# Substitutions in a minibinder against a Frankiaceae acetyltransferase

A tryptophan on one of the target's helices sits in the middle of this site, with two more tryptophans and several alanines nearby. The target is the (SSU ribosomal protein S18P)-alanine acetyltransferase from Frankiaceae, and the binder is a helical protein of 90 residues.

Target sequence: MAAVSHPSGNRPAEQVELLPMRWWHLAGIASLERRVFDLDPWSAELFWSELAQGESRNYLVAMSAGSIVGYSGLALQGDESYIQTIGVVPEMRGRHVGTRLMLAQLREARRRGARSCGLEVRTDNHPARALYARLGFVDLGVRRGYYQPSGGDAYVMRARPIDTVGYGALLDQTAAAIDRDARAAS

Starting binder: MSDEEKEAEEAKKKRELAEKVKELLMSLIEQLEEQVKKEKDPKRKKRKEKLLKIYKREAELIHPDDTDDVPEDVLEFYVELIKKMMKELE

The two are predicted to dock like this:
Amino acid sequence: MAAVSHPSGNRPAEQVELLPMRWWHLAGIASLERRVFDLDPWSAELFWSELAQGESRNYLVAMSAGSIVGYSGLALQGDESYIQTIGVVPEMRGRHVGTRLMLAQLREARRRGARSCGLEVRTDNHPARALYARLGFVDLGVRRGYYQPSGGDAYVMRARPIDTVGYGALLDQTAAAIDRDARAAS
Amino acid sequence: MSDEEKEAEEAKKKRELAEKVKELLMSLIEQLEEQVKKEKDPKRKKRKEKLLKIYKREAELIHPDDTDDVPEDVLEFYVELIKKMMKELE
């Protein structure tokens, strides 16, 4: 009757490649958005308008075995930067994809002269908050009802400064640690 | 039907979809340009002018020469997305 196949993503050492997001990726991202963000997904129009912002934005897709498995967007204004969105498909969580996306965006923010990086994160997203804390983000406050229409709260977090040699070393150490962890898991 | 005939029919479908995307984008921009011209309230006019700039920049991302290598379902996605955006202007 119906055939069931196991996902190829069982392999813990599967290679993930980060690419610039292009307009032709939006169809795939739109199809994934509800799987990635259960309550408050972005619209396809929002992604398209973000890509159209040009150099004030840096949007990435994470690819594994020809499929989009994650994405992120960075905004830059003056010497400040901001993670607009970051998402990983459920079947690829716990494999450092979110960490790799964050590392790439923070390195790009540094390359462009940003001195800080900010974000909002759902108060109940403990794995994401732990990752951000390891990357030097600290809590600045809570925005009640930030996520609409669900009404969920957000922590406002910021890493500052990000333009120091020491912060660069933190990013390099984080990359090395997840590479070691990926090898041990394979 | 031969493999060559299938490829030709698929290429024809893609060209027709790519042309439809271009036509819809031009219609979207023209529709909003007309609304800007007719708008008498200064605040609403300014908001429409900002949206028009966004739509023009969005259209510039979709290079006509690049659509030959884009999958058919991506082109179909944009046809439906632009139609939705046009409907939202009504």

All structures and binding effects here come from computer modelling, not measurement.

That central residue is the target's Trp48, surrounded by binder residues Leu25, Glu58, Ile62, Tyr78, Leu81, Ile82 and Met85. Each round modifies the current lead, initially the starting binder, and is compared with it.

## Round 1: phenylalanine in place of Leu81

With Phe81, predicted binding goes down sharply. The binder's Leu81, on helix 4, fits against target Ala44, Glu45 and Trp48, whereas the variant cannot be placed reliably. A rigid ring may be too bulky here.

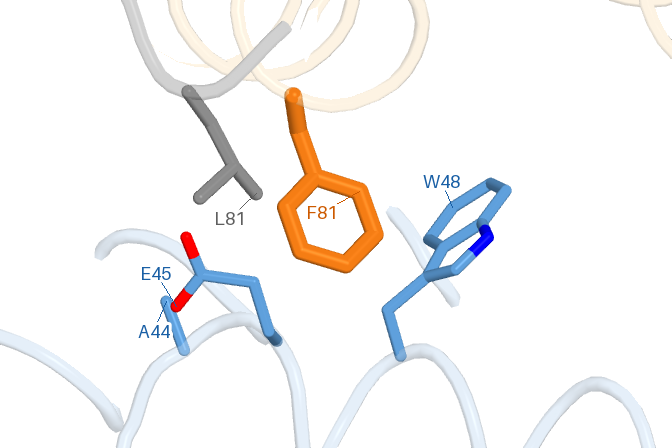
Phenylalanine in place of Leu81 beside target Ala44, Glu45 and Trp48, with the old side chain gray, the new one orange and the target's residues blue. These views use one predicted model apiece and draw its polar contacts as dashes; a bond that most other predictions lack is treated as absent in the text.

## Round 2: asparagine in place of Lys84

For the Asn84 variant, computed affinity declines steeply. Lys84 only grazes target Glu45, so contacts hardly explain why no dependable complex emerges. Losing a positive charge near that acid could matter, as could asparagine's poor fit in helices.

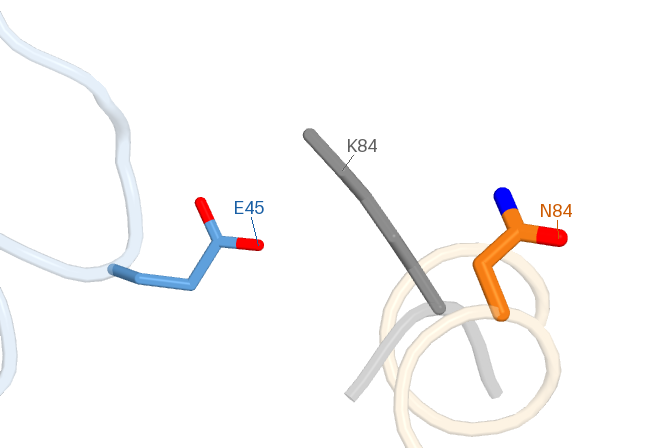
Asparagine in place of Lys84 near target Glu45, with the variant laid onto the earlier pose.

## Round 3: valine in place of Leu61, isoleucine in place of Val70, glutamine in place of Phe77, histidine in place of Lys84

These substitutions send predicted affinity far down, leaving the binder's position uncertain. In the lead, Leu61 touches target Leu51 and Ala52, Val70 meets Trp23, and Phe77 covers Leu26, Ala27, Ala30 and Ala44. Polar glutamine seems ill suited to that greasy patch, but no substitution is isolated.

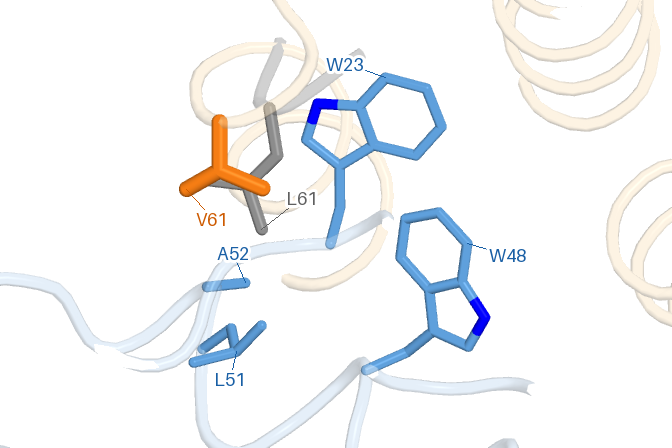
Valine in place of Leu61, with target Trp23, Trp48, Leu51 and Ala52.

## Round 4: isoleucine in place of Glu58, alanine in place of Ile62, isoleucine in place of Phe77, tryptophan in place of Ile82

The binder takes all four changes, and modelled binding is severely impaired, with no trustworthy pose. Isoleucine cannot reproduce Glu58's side-chain hydrogen bond to the backbone of target Ser49. Alanine offers target Trp23 and Trp48 less surface, while Trp82 might crowd Trp48.

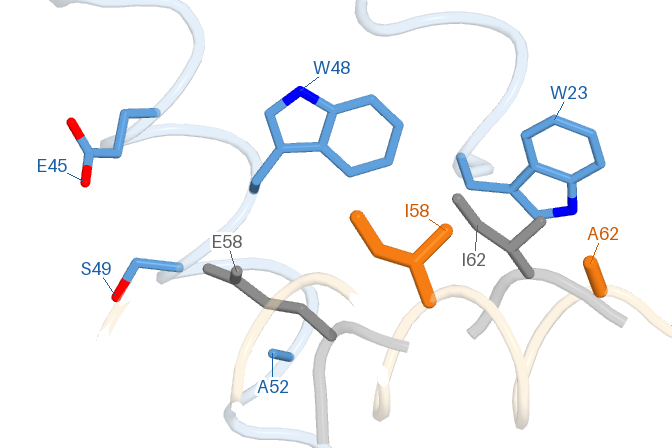
Isoleucine in place of Glu58 and alanine in place of Ile62, with target Trp23, Trp48 and Ser49.

## Round 5: glutamine in place of Glu58

With Gln58, predicted binding drops a long way. Glu58, on helix 2, bonds to target Trp48 through its own backbone and to Ser49's backbone through its side chain. Glutamine still touches Trp48 but loses both hydrogen bonds. The shapes are nearly identical, so the carboxylate itself appears important.

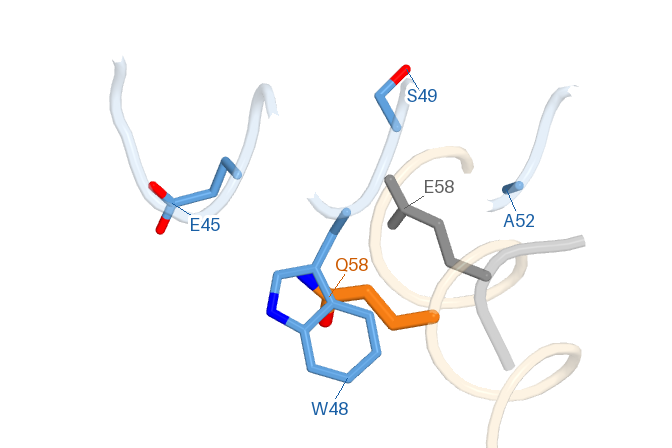
Glutamine in place of Glu58, with target Glu45, Trp48, Ser49 and Ala52.

## Round 6: histidine in place of Arg57, arginine in place of Glu58, glutamine in place of Ile62, tryptophan in place of Phe77

For this variant, computed affinity declines heavily. His57 gains a hydrogen bond to target Ala52's backbone, and Arg58 bonds to Ser49 and Glu45's backbone. However, Gln62 loses target Trp48, Trp77 loses Ala30, and Leu81 leaves Ala44. The new bonds apparently cannot offset the disturbed packing.

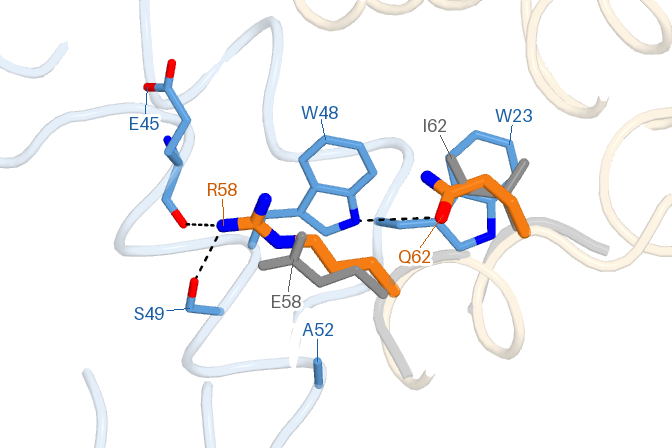
Arginine in place of Glu58 and glutamine in place of Ile62, with target Trp23, Glu45, Trp48 and Ser49.

## Round 7: alanine in place of Leu25, lysine in place of Glu58, alanine in place of Val70, proline in place of Ile82

Predicted affinity is far lower with this set, and no convincing complex forms. The alanines shorten side chains that met target Trp48 and Trp23, lysine reverses the charge at 58, and proline probably disrupts helix 4.

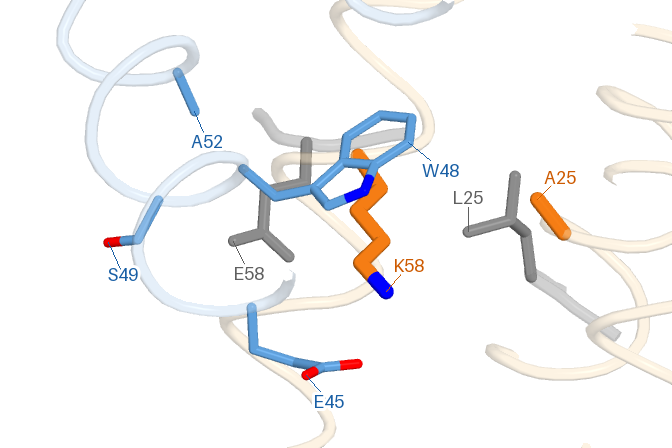
Lysine in place of Glu58 and alanine in place of Leu25, with target Glu45, Trp48 and Ser49.

## Round 8: tyrosine in place of Arg57, tyrosine in place of Leu61, valine in place of Ile62, isoleucine in place of Leu81

These changes bring a large impairment of modelled binding, and the docking becomes unreliable. Arg57 and Leu61 both lay against target Ala52, where two rings may not fit. Valine and isoleucine also reshape the surface facing Trp48, so the cause stays open.

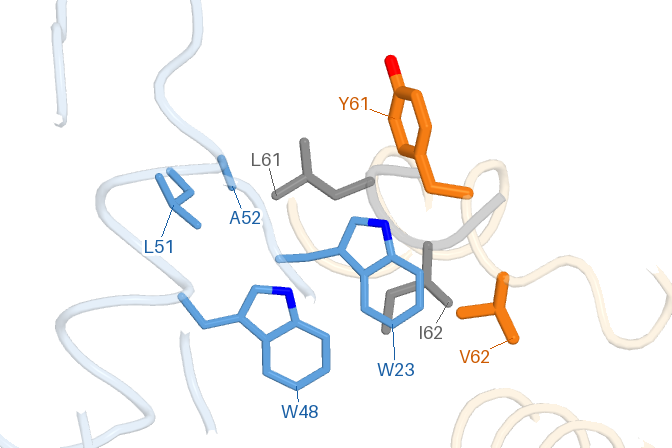
Tyrosine in place of Leu61 and valine in place of Ile62 near target Trp23, Trp48, Leu51 and Ala52, with the variant laid onto the earlier pose.

## Round 9: isoleucine in place of Thr67

With Ile67, predicted binding goes up. Both side chains touch target Trp23 from helix 3, but isoleucine replaces a hydroxyl with more hydrocarbon, which plausibly suits the indole ring. The binder's Asp66 now meets Trp23 too. This variant becomes the current lead.

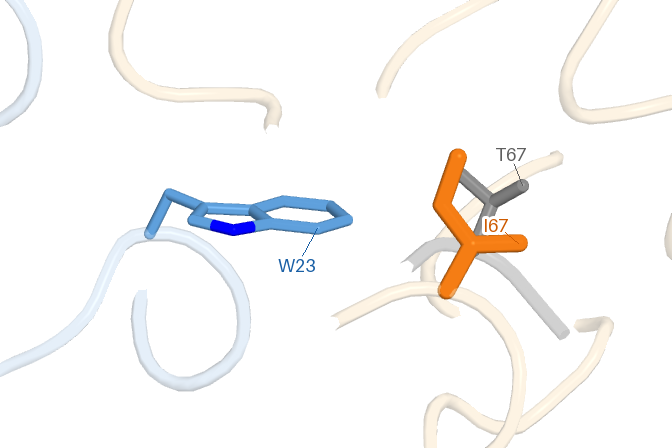
Isoleucine in place of Thr67, with target Trp23.

## Round 10: asparagine in place of His63, tyrosine in place of Leu75, leucine in place of Phe77, leucine in place of Tyr78

For this combination, computed affinity declines sharply and the binding geometry is unresolved. His63 and Leu75 had little or no target contact, making the lost rings likelier causes. Phe77 covered the alanine-rich patch, while Tyr78 touched target Trp23 and Trp48 and hydrogen-bonded to Trp23's backbone, which leucine's side chain cannot do.

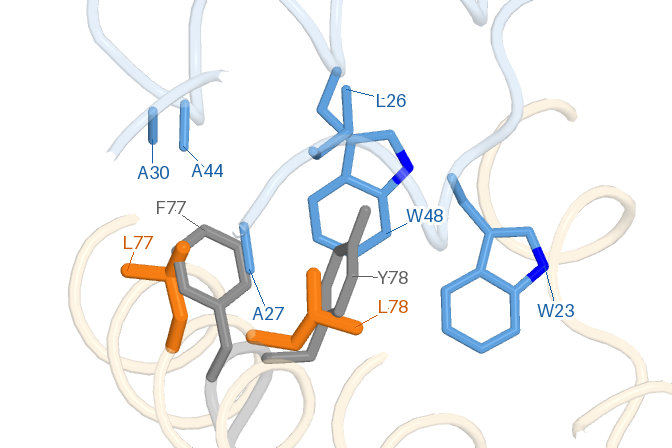
Leucine in place of both Phe77 and Tyr78, with target Trp23, Leu26, Ala27, Ala30, Ala44 and Trp48.

## Round 11: methionine in place of Leu61

Met61 leaves predicted affinity about level. It keeps leucine's backbone hydrogen bond to target Trp23 and its contacts with Leu51 and Ala52, and adds packing against Trp23 and Trp48. Meanwhile Glu58 loses its bond to Trp48 and its packing against Ser49 and Ala52, perhaps cancelling the gain. The lead keeps leucine.

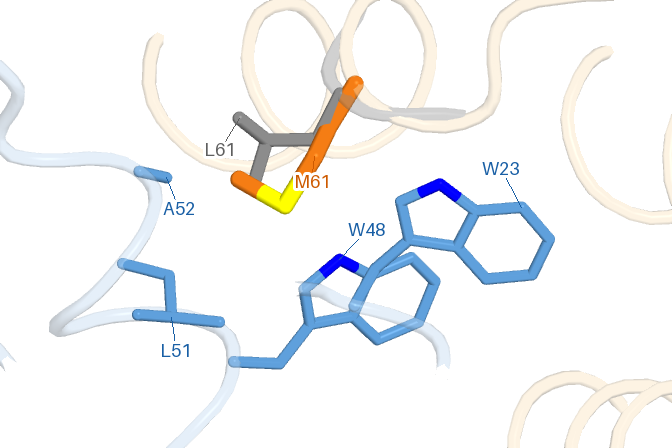
Methionine in place of Leu61, with target Trp23, Trp48, Leu51 and Ala52.

## Round 12: methionine in place of Leu25, tyrosine in place of Glu58, isoleucine in place of Leu61, aspartate in place of Glu88

What follows these changes is a major loss of modelled binding, without a credible pose. Tyrosine removes the carboxylate that bonded to target Ser49, and isoleucine alters the shape facing Leu51 and Ala52. Asp88 retains the negative charge that sat near target Glu45.

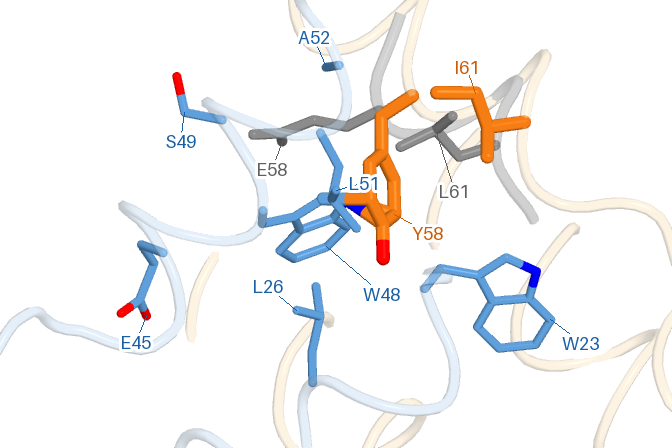
Tyrosine in place of Glu58 and isoleucine in place of Leu61, with target Trp48, Ser49, Leu51 and Ala52.

## Round 13: glutamine in place of Arg57, tyrosine in place of Glu58, alanine in place of Val70, phenylalanine in place of Glu88

With these four, predicted binding goes down greatly. The binder shifts, and Tyr58 touches target Trp48 without glutamate's hydrogen bonds. Gln57 leaves target Ala52, Ala70 loses Trp23, and Leu25 and Ile62 part from Trp48. Phe88 removes a like-charge pairing but makes no lasting contact.

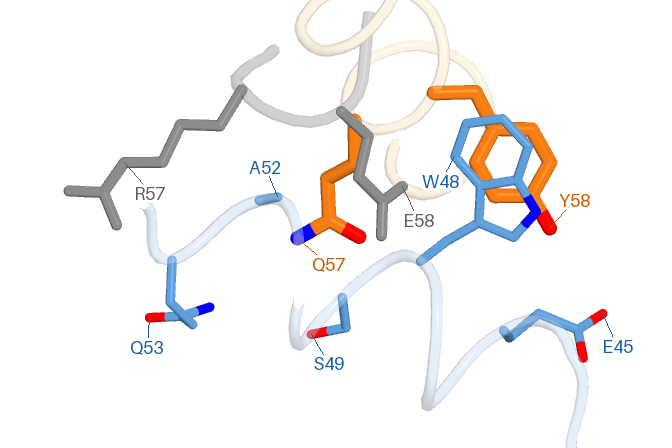
Tyrosine in place of Glu58 and glutamine in place of Arg57, with target Trp48, Ser49 and Ala52.

## Round 14: glutamate in place of Lys20, lysine in place of Met26, valine in place of Ile62, glutamate in place of Asp66

For this variant, computed affinity improves. Asp66 simply rested against target Trp23 and Trp24. The longer Glu66 forms a salt bridge with target Arg22 and a hydrogen bond to Trp23 while still touching Trp24. Val62 preserves isoleucine's contacts, and binder positions 20 and 26 have no consistent target contact. Glu66's reach is a plausible explanation, though it is not tested alone. All four enter the current lead.

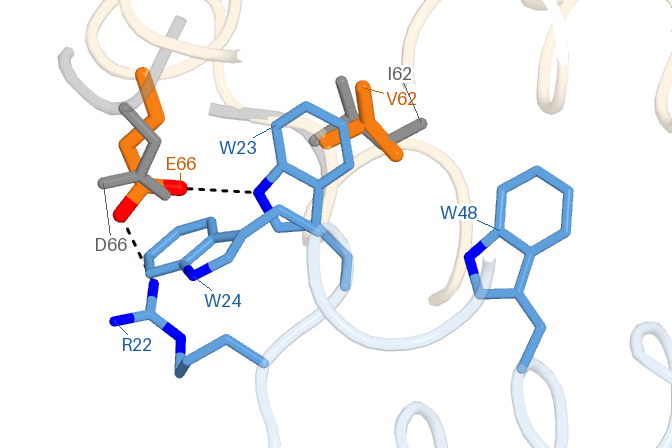
Glutamate in place of Asp66 and valine in place of Ile62, with target Arg22, Trp23, Trp24 and Trp48.

## Round 15: phenylalanine in place of Leu25, serine in place of Glu58, isoleucine in place of Leu61, leucine in place of Phe77

This group pushes predicted affinity far down, and the model finds no secure placement. Serine is probably too short to reach target Ser49 as Glu58 did, Phe25 adds bulk beside Trp48, and Leu77 offers the alanine-rich patch less surface.

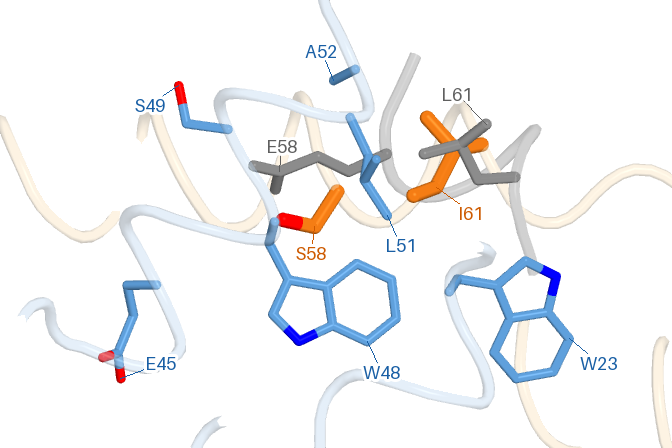
Isoleucine in place of Leu61 and serine in place of Glu58, with target Trp48, Ser49, Leu51 and Ala52.

## Round 16: histidine in place of Tyr78

The change to His78 has essentially no net effect on modelled binding. Like tyrosine, it touches target Trp23 and Trp48 and hydrogen-bonds to Trp23's backbone, suggesting that either polar ring serves. Val74 gains target Ala27, while Glu58, Val62 and Glu66 lose some tryptophan interactions. Tyrosine stays in the lead.

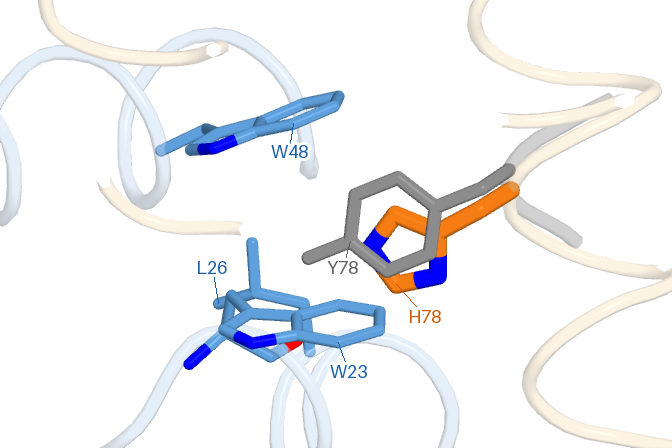
Histidine in place of Tyr78, with target Trp23, Leu26 and Trp48.

## Round 17: valine in place of Ile67

With Val67, predicted binding falls steeply. Valine still touches target Trp23, but Glu58 loses its bond to Trp48 and its packing against Ser49, and Val62 leaves Trp48. Binder Leu75 and Tyr78 gain contacts with target Trp23 and Ala27, respectively. Isoleucine's extra length over valine and threonine may help seat the binder, although the contacts explain the size of the drop poorly.

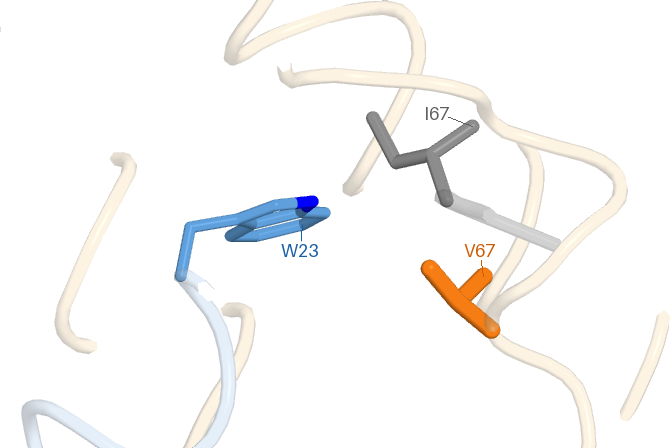
Valine in place of Ile67 beside target Trp23, with the old binder laid onto the new pose.

## Round 18: phenylalanine in place of Ile54, glutamate in place of Arg57, alanine in place of Val70, arginine in place of Glu88

For this variant, computed affinity declines greatly. The binder moves, with Phe54 reaching target Leu51 and Ala52, and Arg88 touching Glu45 and bonding to Ser49. Glu57 and Ala70 disengage, and Glu58 loses its hydrogen bonds to target Trp48 and Ser49, which probably outweighs the gains.

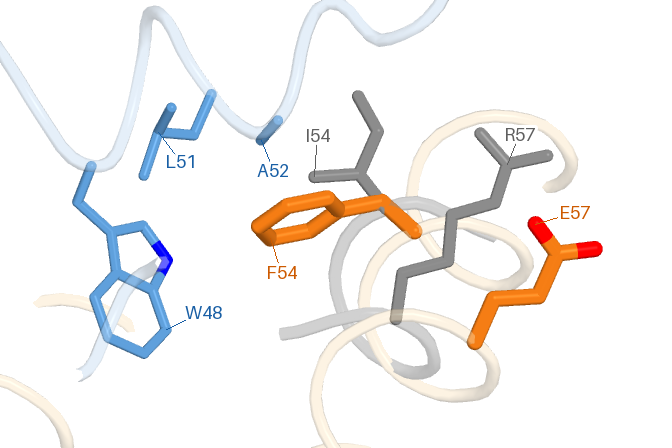
Phenylalanine in place of Ile54 and glutamate in place of Arg57 near target Trp48, Leu51 and Ala52, with the old binder laid onto the new pose.

## What the target wants from a binder

The best design comes from round 14 and carries Glu20, Lys26, Val62, Glu66 and Ile67. Its interface is confidently modelled, and it is predicted to bind better than the starting binder.

Final binder: MSDEEKEAEEAKKKRELAEEVKELLKSLIEQLEEQVKKEKDPKRKKRKEKLLKIYKREAELVHPDEIDDVPEDVLEFYVELIKKMMKELE

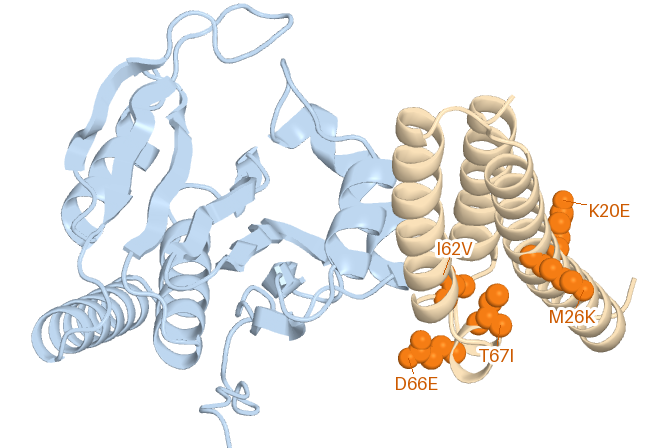
The whole final complex, with the target pale blue, the binder pale orange and side chains that differ from the start as orange spheres.

The predictions favor hydrophobic cover for the target's tryptophans: Leu25, Leu81, Ile82 and Met85 around Trp48, Ile67 against Trp23, Val70 and Val74 against Trp24, and valine or isoleucine at 62 touching both Trp23 and Trp48. Position 61 accepts leucine or methionine. Phe77 appears to suit the alanine-rich patch, though it is never changed alone.

The favored polar groups are glutamate at 58 for target Ser49's backbone, tyrosine or histidine at 78 for Trp23's backbone and, more tentatively, glutamate at 66 for Arg22.

The models argue against phenylalanine at 81, asparagine at 84, valine at 67 and even the conservative glutamine at 58. They also discourage changing several central contacts at once, since every such variant has far weaker predicted binding.